# Replacements in a minibinder against a RusA family endonuclease

The target was a RusA family crossover junction endodeoxyribonuclease from Oligoflexus, and the binder a helical protein of 73 residues. All structures and binding effects here were computed, and none was measured.

Target sequence: MKRSPARNADRAQINVERQSVDTTKFTIPIEPEGKKEARRTRGGHVFKHPDTRKRMDEIAESICSQYQGELLRGPLQVLIVAYRSRPKSKPKAVYVDVKPDWDNISKLVCDAATQSGVLWDDDCQIVDGRSIKLYAPPGEPGWIELFVRRHPAATLSKQAAAVSTEALWDTMYVA

Starting design: MEEELTEEEARRNEETLERVLRVFLAADDAAAAGPGGEETVRSLVEELRSLLPRVTDWFYRTLVLSILERFAE

Computed backbone of the complex, before any changes:
Amino acid sequence: MKRSPARNADRAQINVERQSVDTTKFTIPIEPEGKKEARRTRGGHVFKHPDTRKRMDEIAESICSQYQGELLRGPLQVLIVAYRSRPKSKPKAVYVDVKPDWDNISKLVCDAATQSGVLWDDDCQIVDGRSIKLYAPPGEPGWIELFVRRHPAATLSKQAAAVSTEALWDTMYVA
Amino acid sequence: MEEELTEEEARRNEETLERVLRVFLAADDAAAAGPGGEETVRSLVEELRSLLPRVTDWFYRTLVLSILERFAE
């Protein structure tokens, strides 16, 4: 069987994703770079780095083009996997332990998802999120994967509150 | 549906999975480089598939599934 490159993995993806029914996946073919710091001119003026704006726009458009669902409301769980292009000097490294920082990548992706206007209202809805920095396969460009689902406890919050106080008392001393 | 494991067993499975994923991503390089690497990748894919039912954490399950899609042929 032919090796599946990242952009042509759609058919192989169907077989692997069957266990993640409620999870929405985005494949964003953009090298994971962090937000660049504001630059200062010789006159001391500060302005926003144009590469950061362009990256946000590209990520937002990628999300918009892939998402066909309704706006996600309520608490969300998010996973961001940032695949950096692999340097030849690191043939066996798993984790990217160099810049950009994981929080800068996460902030860029989440801000872009909010900017897309199609996925969620505000990234404050993310109550449980994780970002992982990994190297891409050799010879392949970097990319970003974004996974989103409604937090599994969100559907229980109102129903759990409807449970009688006495039943809750009996089970409360678990912590 | 997750299996109900003790917290110790779940933590141990996550640590094992991280180890396999670390080797797996490095072996992805080896698979692209030559024929000896293909056998290593096949062995790691089989190991990941055997471990996947024991991975209960959504973040690690989602990550493993994403990585396995690259080798689901």
């Amino acid at each position: 069987m032919k090796r599946s490159p990242a952009r042509n993995a759609d058919r192989a993806q169907i077989n692997v994703e069957r266990q993640s029914v409620d999870t929405t996946k985005f494949t964003i073919p953009i090298e994971p770079e962090g937000k660049k710091e504001a630059r200062r001119t010789r006159g001391g003026h500060v302005f926003k780095h144009p590469d950061t704006r362009k990256r946000m726009d590209e990520i937002a458009e990628s999300i918009c083009s892939q998402y066909q669902g309704e706006l996600l409301r309520g608490p969300l769980q998010v996973l961001i996997v940032a695949y950096r292009s692999r340097p030849k000097s690191k043939p066996k490294a798993v984790y990217v332990d160099v810049k950009p920082d994981w929080d800068n990548i996460s902030k860029l992706v989440c801000d872009a998802a909010t900017q897309s206007g199609v996925l969620w209202d505000d990234d404050c809805q993310i109550v449980d999120g994780r970002s992982i920095k990994l190297y891409a396969p050799p010879g392949e460009p970097g990319w970003i994967e974004l996974f989103v689902r409604r937090h599994p406890a969100a559907t229980l919050s109102k129903q759990a509150a409807a449970v009688s106080t006495e039943a809750l008392w009996d089970t409360m001393y678990v912590a | 549906m997750e299996e109900e494991l003790t917290e110790e067993e779940a933590r141990r499975n996550e640590e094992t999975l991280e180890r396999v994923l670390r080797v797996f991503l490095a072996a992805d390089d080896a698979a692209a480089a030559g024929p000896g690497g293909e056998e290593t990748v096949r062995s790691l894919v089989e190991e990941l598939r055997s471990l996947l039912p024991r991975v209960t954490d959504w973040f690690y399950r989602t990550l493993v599934l994403s990585i396995l899609e690259r080798f689901a042929e």

The binder's helix 3 lay across the target's strands, with Trp58, Phe59, Thr62 and Leu63 against a patch including target Leu79, Val81 and Phe147. Binder Ser66, Glu69 and Arg70 added polar contacts, while helix 1 rested on target loop residues Val94 and Pro137. Each step made replacements in the parent, the best design up to that point.

## Step 1

The Trp58Gln + Phe59Gln variant was predicted to bind far less tightly than the parent. Both binder rings had covered target Leu79, with Trp58 also reaching Phe147 and hydrogen bonding to Thr23. The variant could not be placed reliably, plausibly because glutamines cover such a hydrophobic surface poorly.

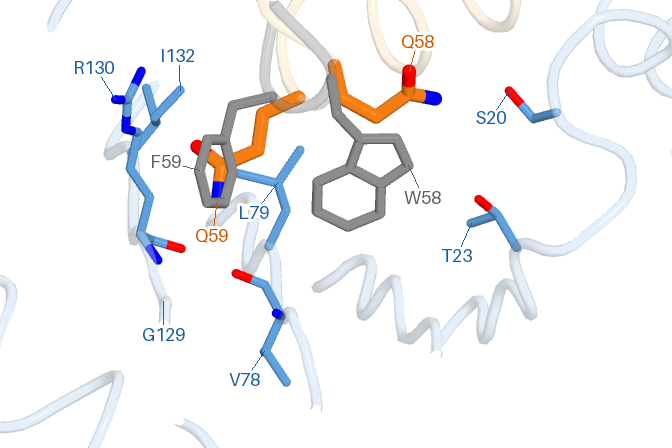
Trp58Gln and Phe59Gln overlaid on the parent's pose near target Thr23, Leu79 and Arg130, with old side chains gray, new ones orange and target residues blue. Dashes in these pictures mark polar contacts in a single prediction; the text counts only contacts that most of the models share.

## Step 2

Trp58Met + Leu65Thr made predicted binding weaker, leaving no dependable pose. Binder Leu65 had only grazed target Ser20, so suspicion fell on position 58. Methionine is hydrophobic but lacks tryptophan's broad face and hydrogen bond donor.

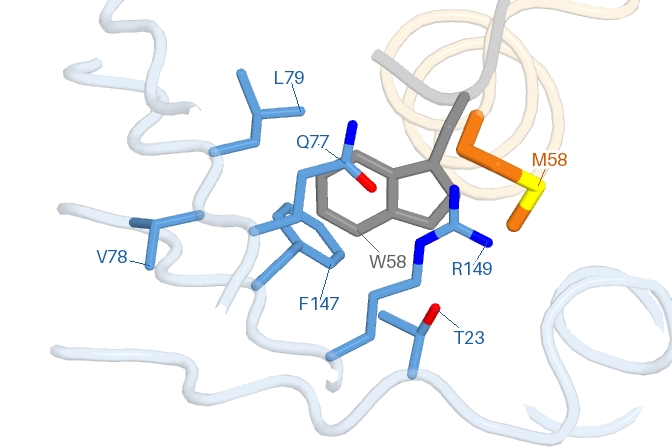
Trp58Met overlaid on the parent's pose, beside target Thr23, Leu79 and Phe147.

## Step 3

With Asp29Lys + Ser66Trp, the binder was expected to grip more loosely than the parent. Binder Asp29 had just brushed target Pro138, whereas Ser66 hydrogen bonded to target Glu145 beside Phe147. Tryptophan may have been too bulky there, though the variant's placement was uncertain.

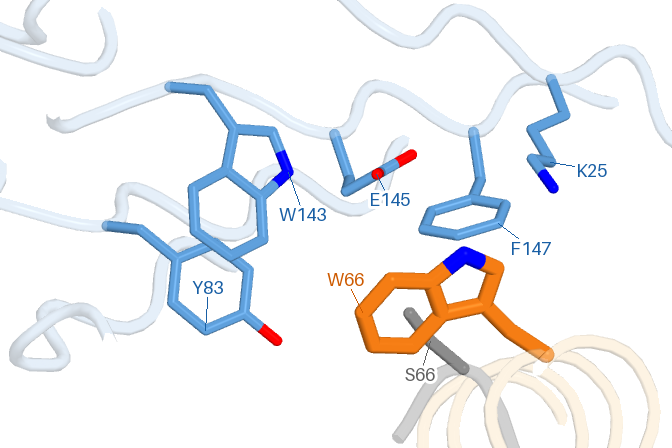
Ser66Trp beside target Trp143, Glu145 and Phe147.

## Step 4

The Trp58Met + Ser66Tyr variant was predicted to bind less tightly than the parent, and its position was unresolved. Both replaced residues had touched target Phe147. Adding a ring at binder position 66 evidently did not make up for removing one at 58.

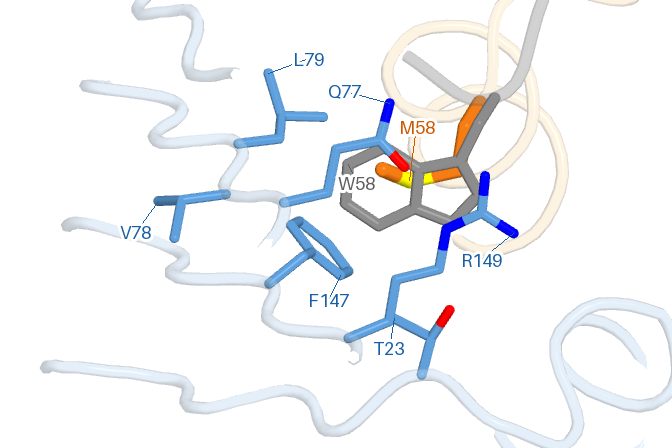
Trp58Met superposed on the parent's pose, near target Val78, Phe147 and Arg149.

## Step 5

Arg61Leu + Ser66Gln made computed binding much weaker, with no trustworthy arrangement. Binder Arg61 had only skimmed target Gln19. Glutamine at 66 can still hydrogen bond but may be too long for serine's place by target Glu145; losing the arginine's charge could also have mattered.

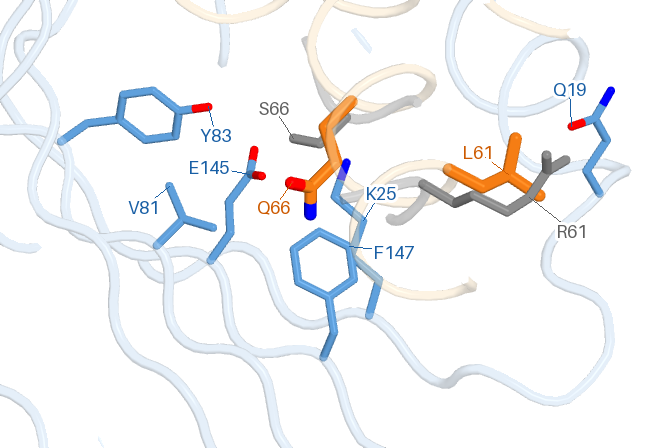
Arg61Leu and Ser66Gln overlaid on the parent's pose, near target Gln19, Glu145 and Phe147.

## Step 6

With Ala26Asn + Trp58Met, the modelled grip was looser than the parent's, and the pose uncertain. Binder Ala26 had made no lasting target contact. Methionine at 58 had now fared poorly with three different partners, implicating the lost tryptophan.

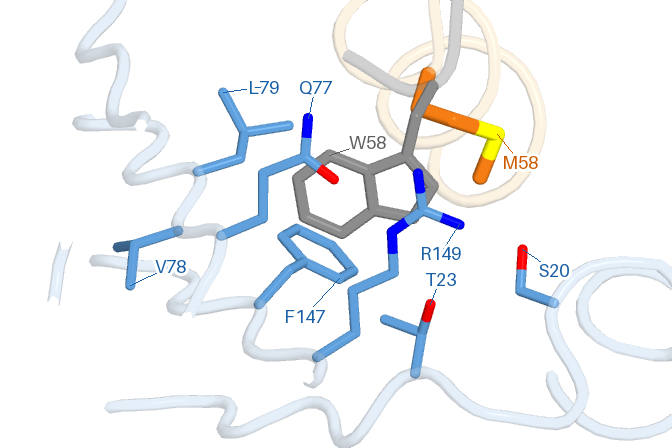
Trp58Met laid onto the parent's pose, by target Thr23, Gln77 and Leu79.

## Step 7

The Leu25Phe + Leu52Val variant was predicted to bind about as well as the parent. Binder Phe25 rested on target Val94 as leucine had, and position 52 stayed off the interface. The pose shifted, bringing binder Leu63 against target Ile132, without evident benefit. The starting design remained the parent.

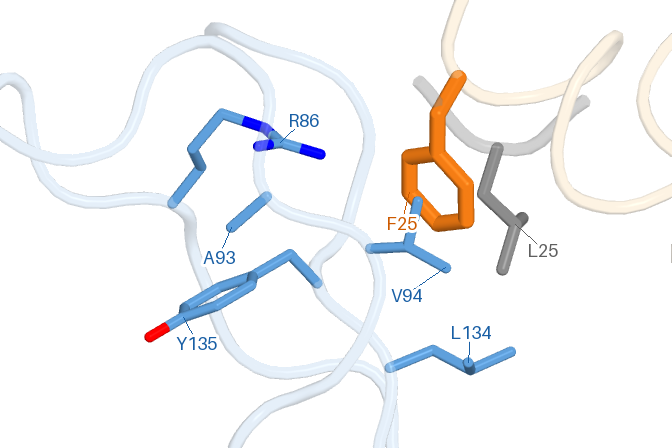
Leu25Phe among target Arg86, Val94 and Leu134.

## Step 8

Leu21Tyr + Glu69Trp made predicted binding weaker. Binder Leu21 had lightly touched target Val94, and Glu69 had formed a salt bridge with target Lys25, which tryptophan cannot do. Without a reliable pose, that loss could not be separated from possible crowding by the tyrosine.

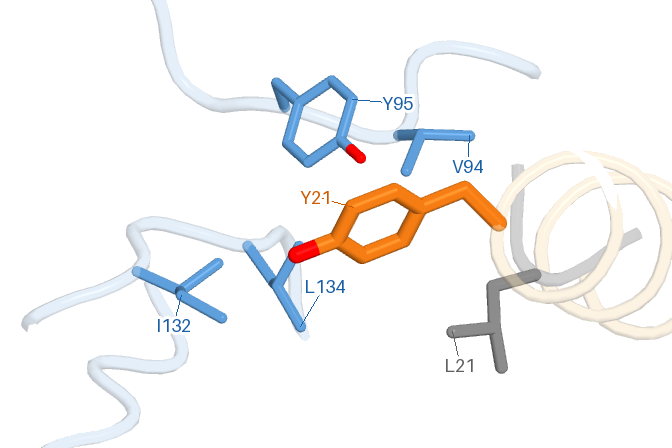
Leu21Tyr overlaid on the parent's pose, near target Val94, Tyr95 and Leu134.

## Step 9

With Phe59Met + Arg70Met, the binder was expected to hold more loosely than the parent, and it docked ambiguously. Binder Phe59 had lain against target Leu79 and Asp128 through Arg130, while Arg70 paired with target Glu140 and leaned on Trp143. The methionines removed a flat ring and a charge, either possibly important.

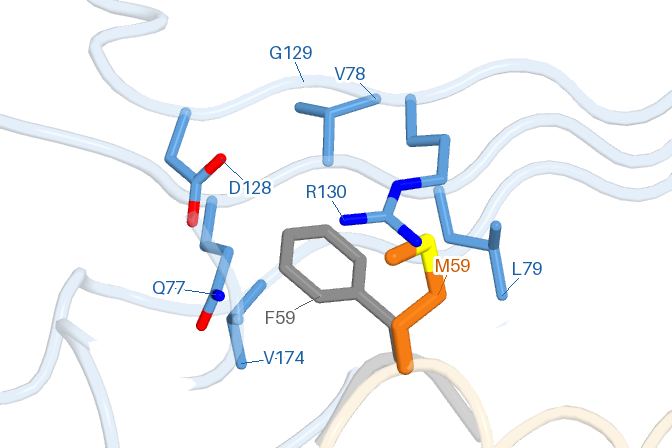
Phe59Met beside target Leu79, Gly129 and Arg130.

## Step 10

The Glu69Asn + Glu73Trp variant was predicted to bind less tightly than the parent, with no settled pose. Binder Glu73 had lacked a persistent target contact. Neutral asparagine at 69 could not keep the salt bridge to target Lys25, a possible cause shared with step 8.

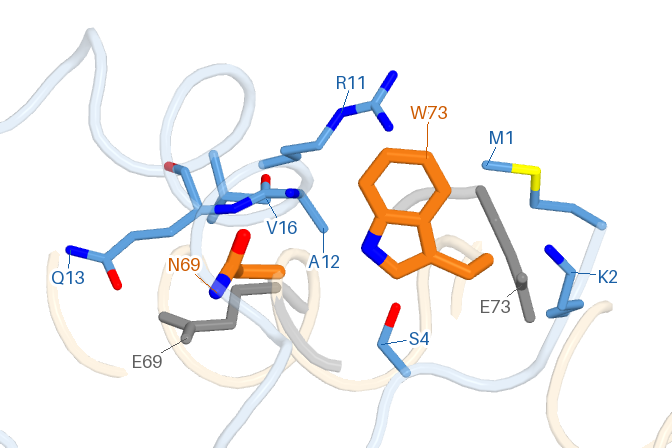
Glu69Asn and Glu73Trp overlaid on the parent's pose, with target Arg11, Gln13 and Val16.

## Step 11

Glu2Asp + Leu25Gln made predicted binding stronger. Binder position 2 stayed clear of the target. Gln25 kept leucine's contact with target Val94, reached Lys92 and hydrogen bonded to Arg86, suggesting that this loop welcomed a polar tip. The pose also shifted, pairing binder Arg49 with target Asp10 and binder Glu69 with target Arg18. This variant became the parent.

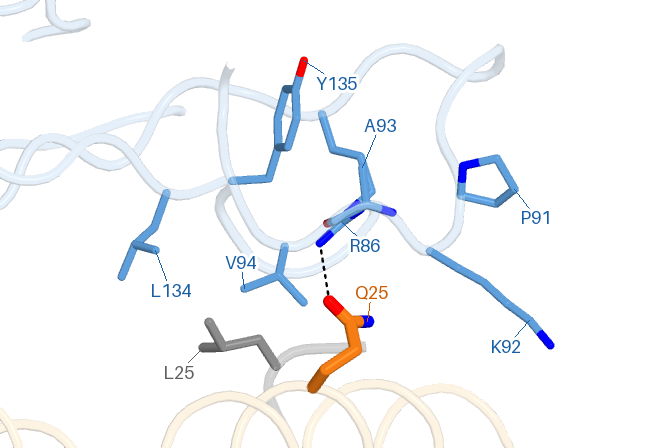
Leu25Gln beside target Arg86, Lys92 and Val94.

## Step 12

With Arg49Phe + Phe59Tyr, the computed grip was looser than the parent's, and the placement doubtful. Phenylalanine at binder position 49 could not keep the salt bridge to target Asp10. The added hydroxyl at 59 may also have fitted poorly against target Asp128 through Arg130.

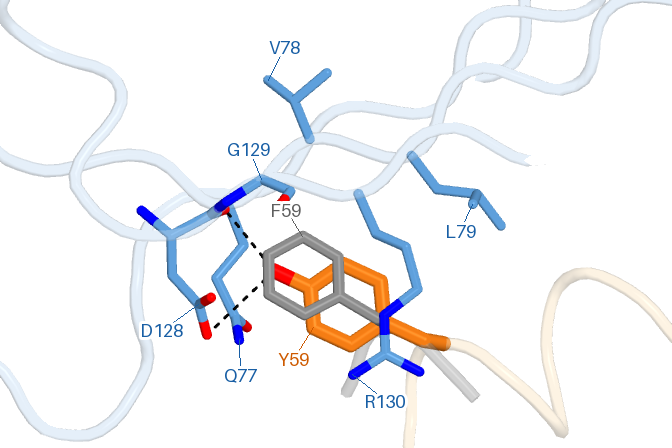
Phe59Tyr near target Leu79, Asp128 and Arg130.

## Step 13

The Gln25Ile + Ser66Ala variant was predicted to bind less tightly than the parent, and no clear pose emerged. Both replacements removed hydrogen bonding groups, one directed at target Arg86 and the other at target Glu145. Either loss could explain the result.

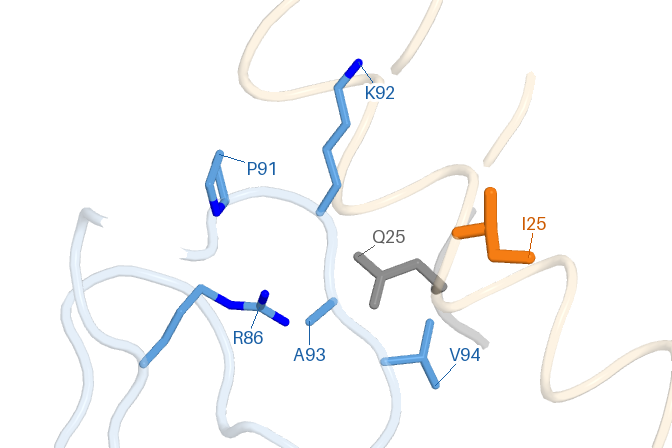
Gln25Ile next to target Arg86, Lys92 and Val94.

## Step 14

Glu18Asp + Asp29Tyr made modelled binding stronger. Binder Asp18 hydrogen bonded to target Tyr95, where glutamate had held no stable contact. Binder Asp29 had only grazed target Pro91; the longer Tyr29 hydrogen bonded to its backbone and lay against target Arg86 and Pro138, both good surfaces for a ring.

Binder Gln25 traded target Arg86 for the backbone of Lys92 and Ala93, and binder Arg49 lost its salt bridge. Either replacement could have supplied the gain, and both were carried forward.

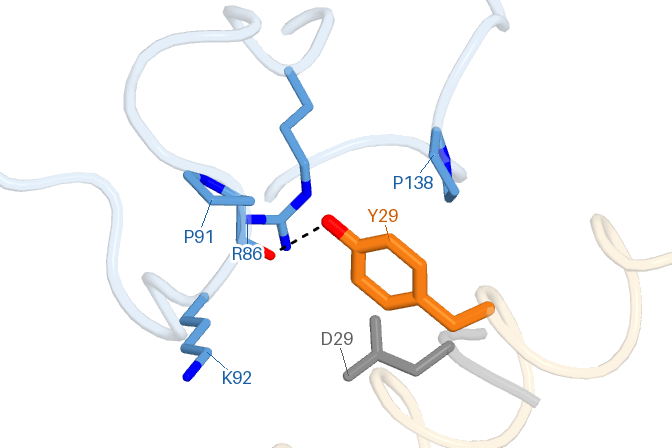
Asp29Tyr among target Arg86, Pro91 and Pro138.

## Step 15

With Glu38Asp + Trp58Glu, the binder was expected to grip far more loosely than the parent, and it found no convincing pose. Binder Glu38 had been off the interface. The likelier cause was putting a charge where tryptophan had covered target Val78, Leu79 and Phe147.

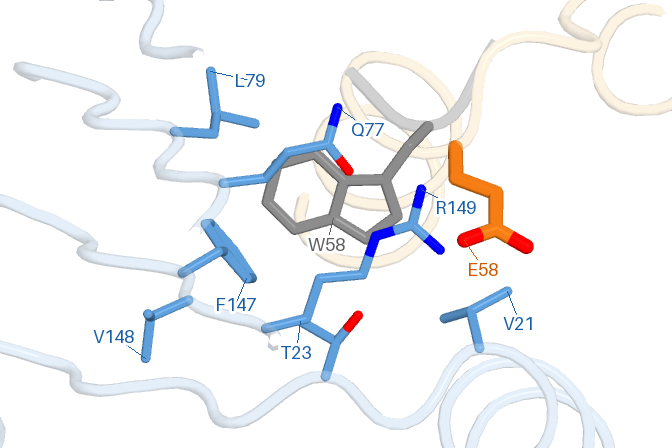
Trp58Glu overlaid on the parent's pose, near target Leu79, Phe147 and Arg149.

## Step 16

The Phe24Arg + Glu73Lys variant was predicted to bind far more tightly than the parent. Binder Phe24 had touched target Tyr83. Arg24 instead lay along target Leu134 and hydrogen bonded to the backbone of Tyr135, suiting a long chain with a donor tip.

Binder Lys73 made no lasting contact, giving up glutamate's salt bridge to target Arg11. Binder Gln25 regained target Arg86, and binder Thr62 and Leu65 engaged target Gln19. The contacts pointed toward Arg24, though it was never tested alone. This variant became the parent.

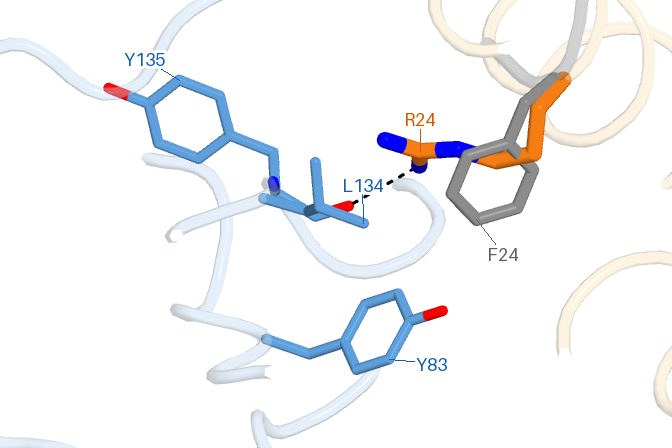
Phe24Arg beside target Tyr83, Leu134 and Tyr135.

## Step 17

Thr16Ser + Asp28Val made predicted binding much weaker. Binder position 16 was off the interface before and after, while Val28 lost aspartate's contact with target Pro137. The pose shifted, and binder Asp18, Arg22 and Gln25 lost contacts with target Tyr95, Val94 and Lys92 respectively. Binder Arg70 gained a salt bridge to target Glu140, evidently too little compensation. The contacts did not reveal why the binder moved.

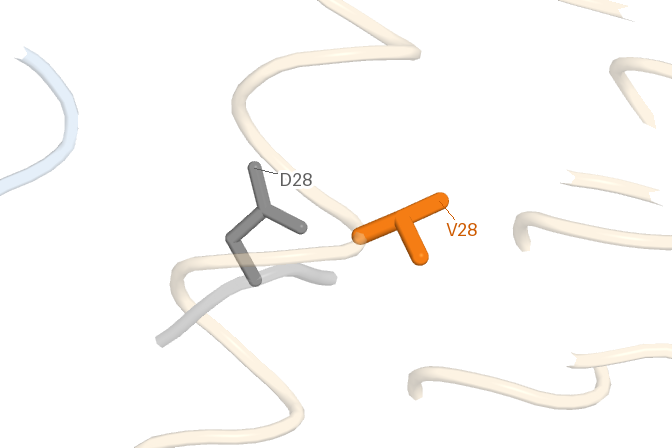
Asp28Val, with the parent laid onto the new pose and no target residue near enough to draw.

## The final design

The best design came from step 16 and carried Glu2Asp + Glu18Asp + Phe24Arg + Leu25Gln + Asp29Tyr + Glu73Lys. It had a confidently modelled interface and was predicted to bind far more tightly than the starting design.

Final sequence: MDEELTEEEARRNEETLDRVLRVRQAADYAAAAGPGGEETVRSLVEELRSLLPRVTDWFYRTLVLSILERFAK

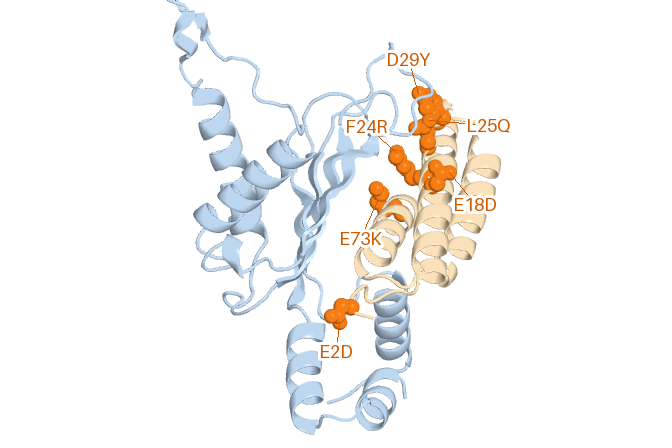
The final complex, with the target pale blue, the binder pale orange and side chains differing from the start as orange spheres.

## What this target wants from a binder

Replacements came in pairs, so individual preferences remain inferences. On binder helix 3, the predictions favored keeping Trp58 and Phe59 over the hydrophobic strands around target Leu79, supported by Thr62 and Leu63. They also favored a small hydroxyl at 66 for target Glu145, an acid at 69 for target Lys25, and arginine at 70 against target Trp143.

On binder helix 1, they favored side chains combining packing with hydrogen bonding: Arg24 at target Leu134 and Tyr135, Gln25 at target Arg86 and Lys92 through Val94, and Tyr29 at target Pro91 and Pro138. Binder Asp18 added a hydrogen bond to target Tyr95.

The predictions argued against smaller or polar substitutes for binder Trp58 and Phe59, enlarging Ser66 or removing its hydroxyl, neutralizing Glu69, and exchanging Asp28 for valine.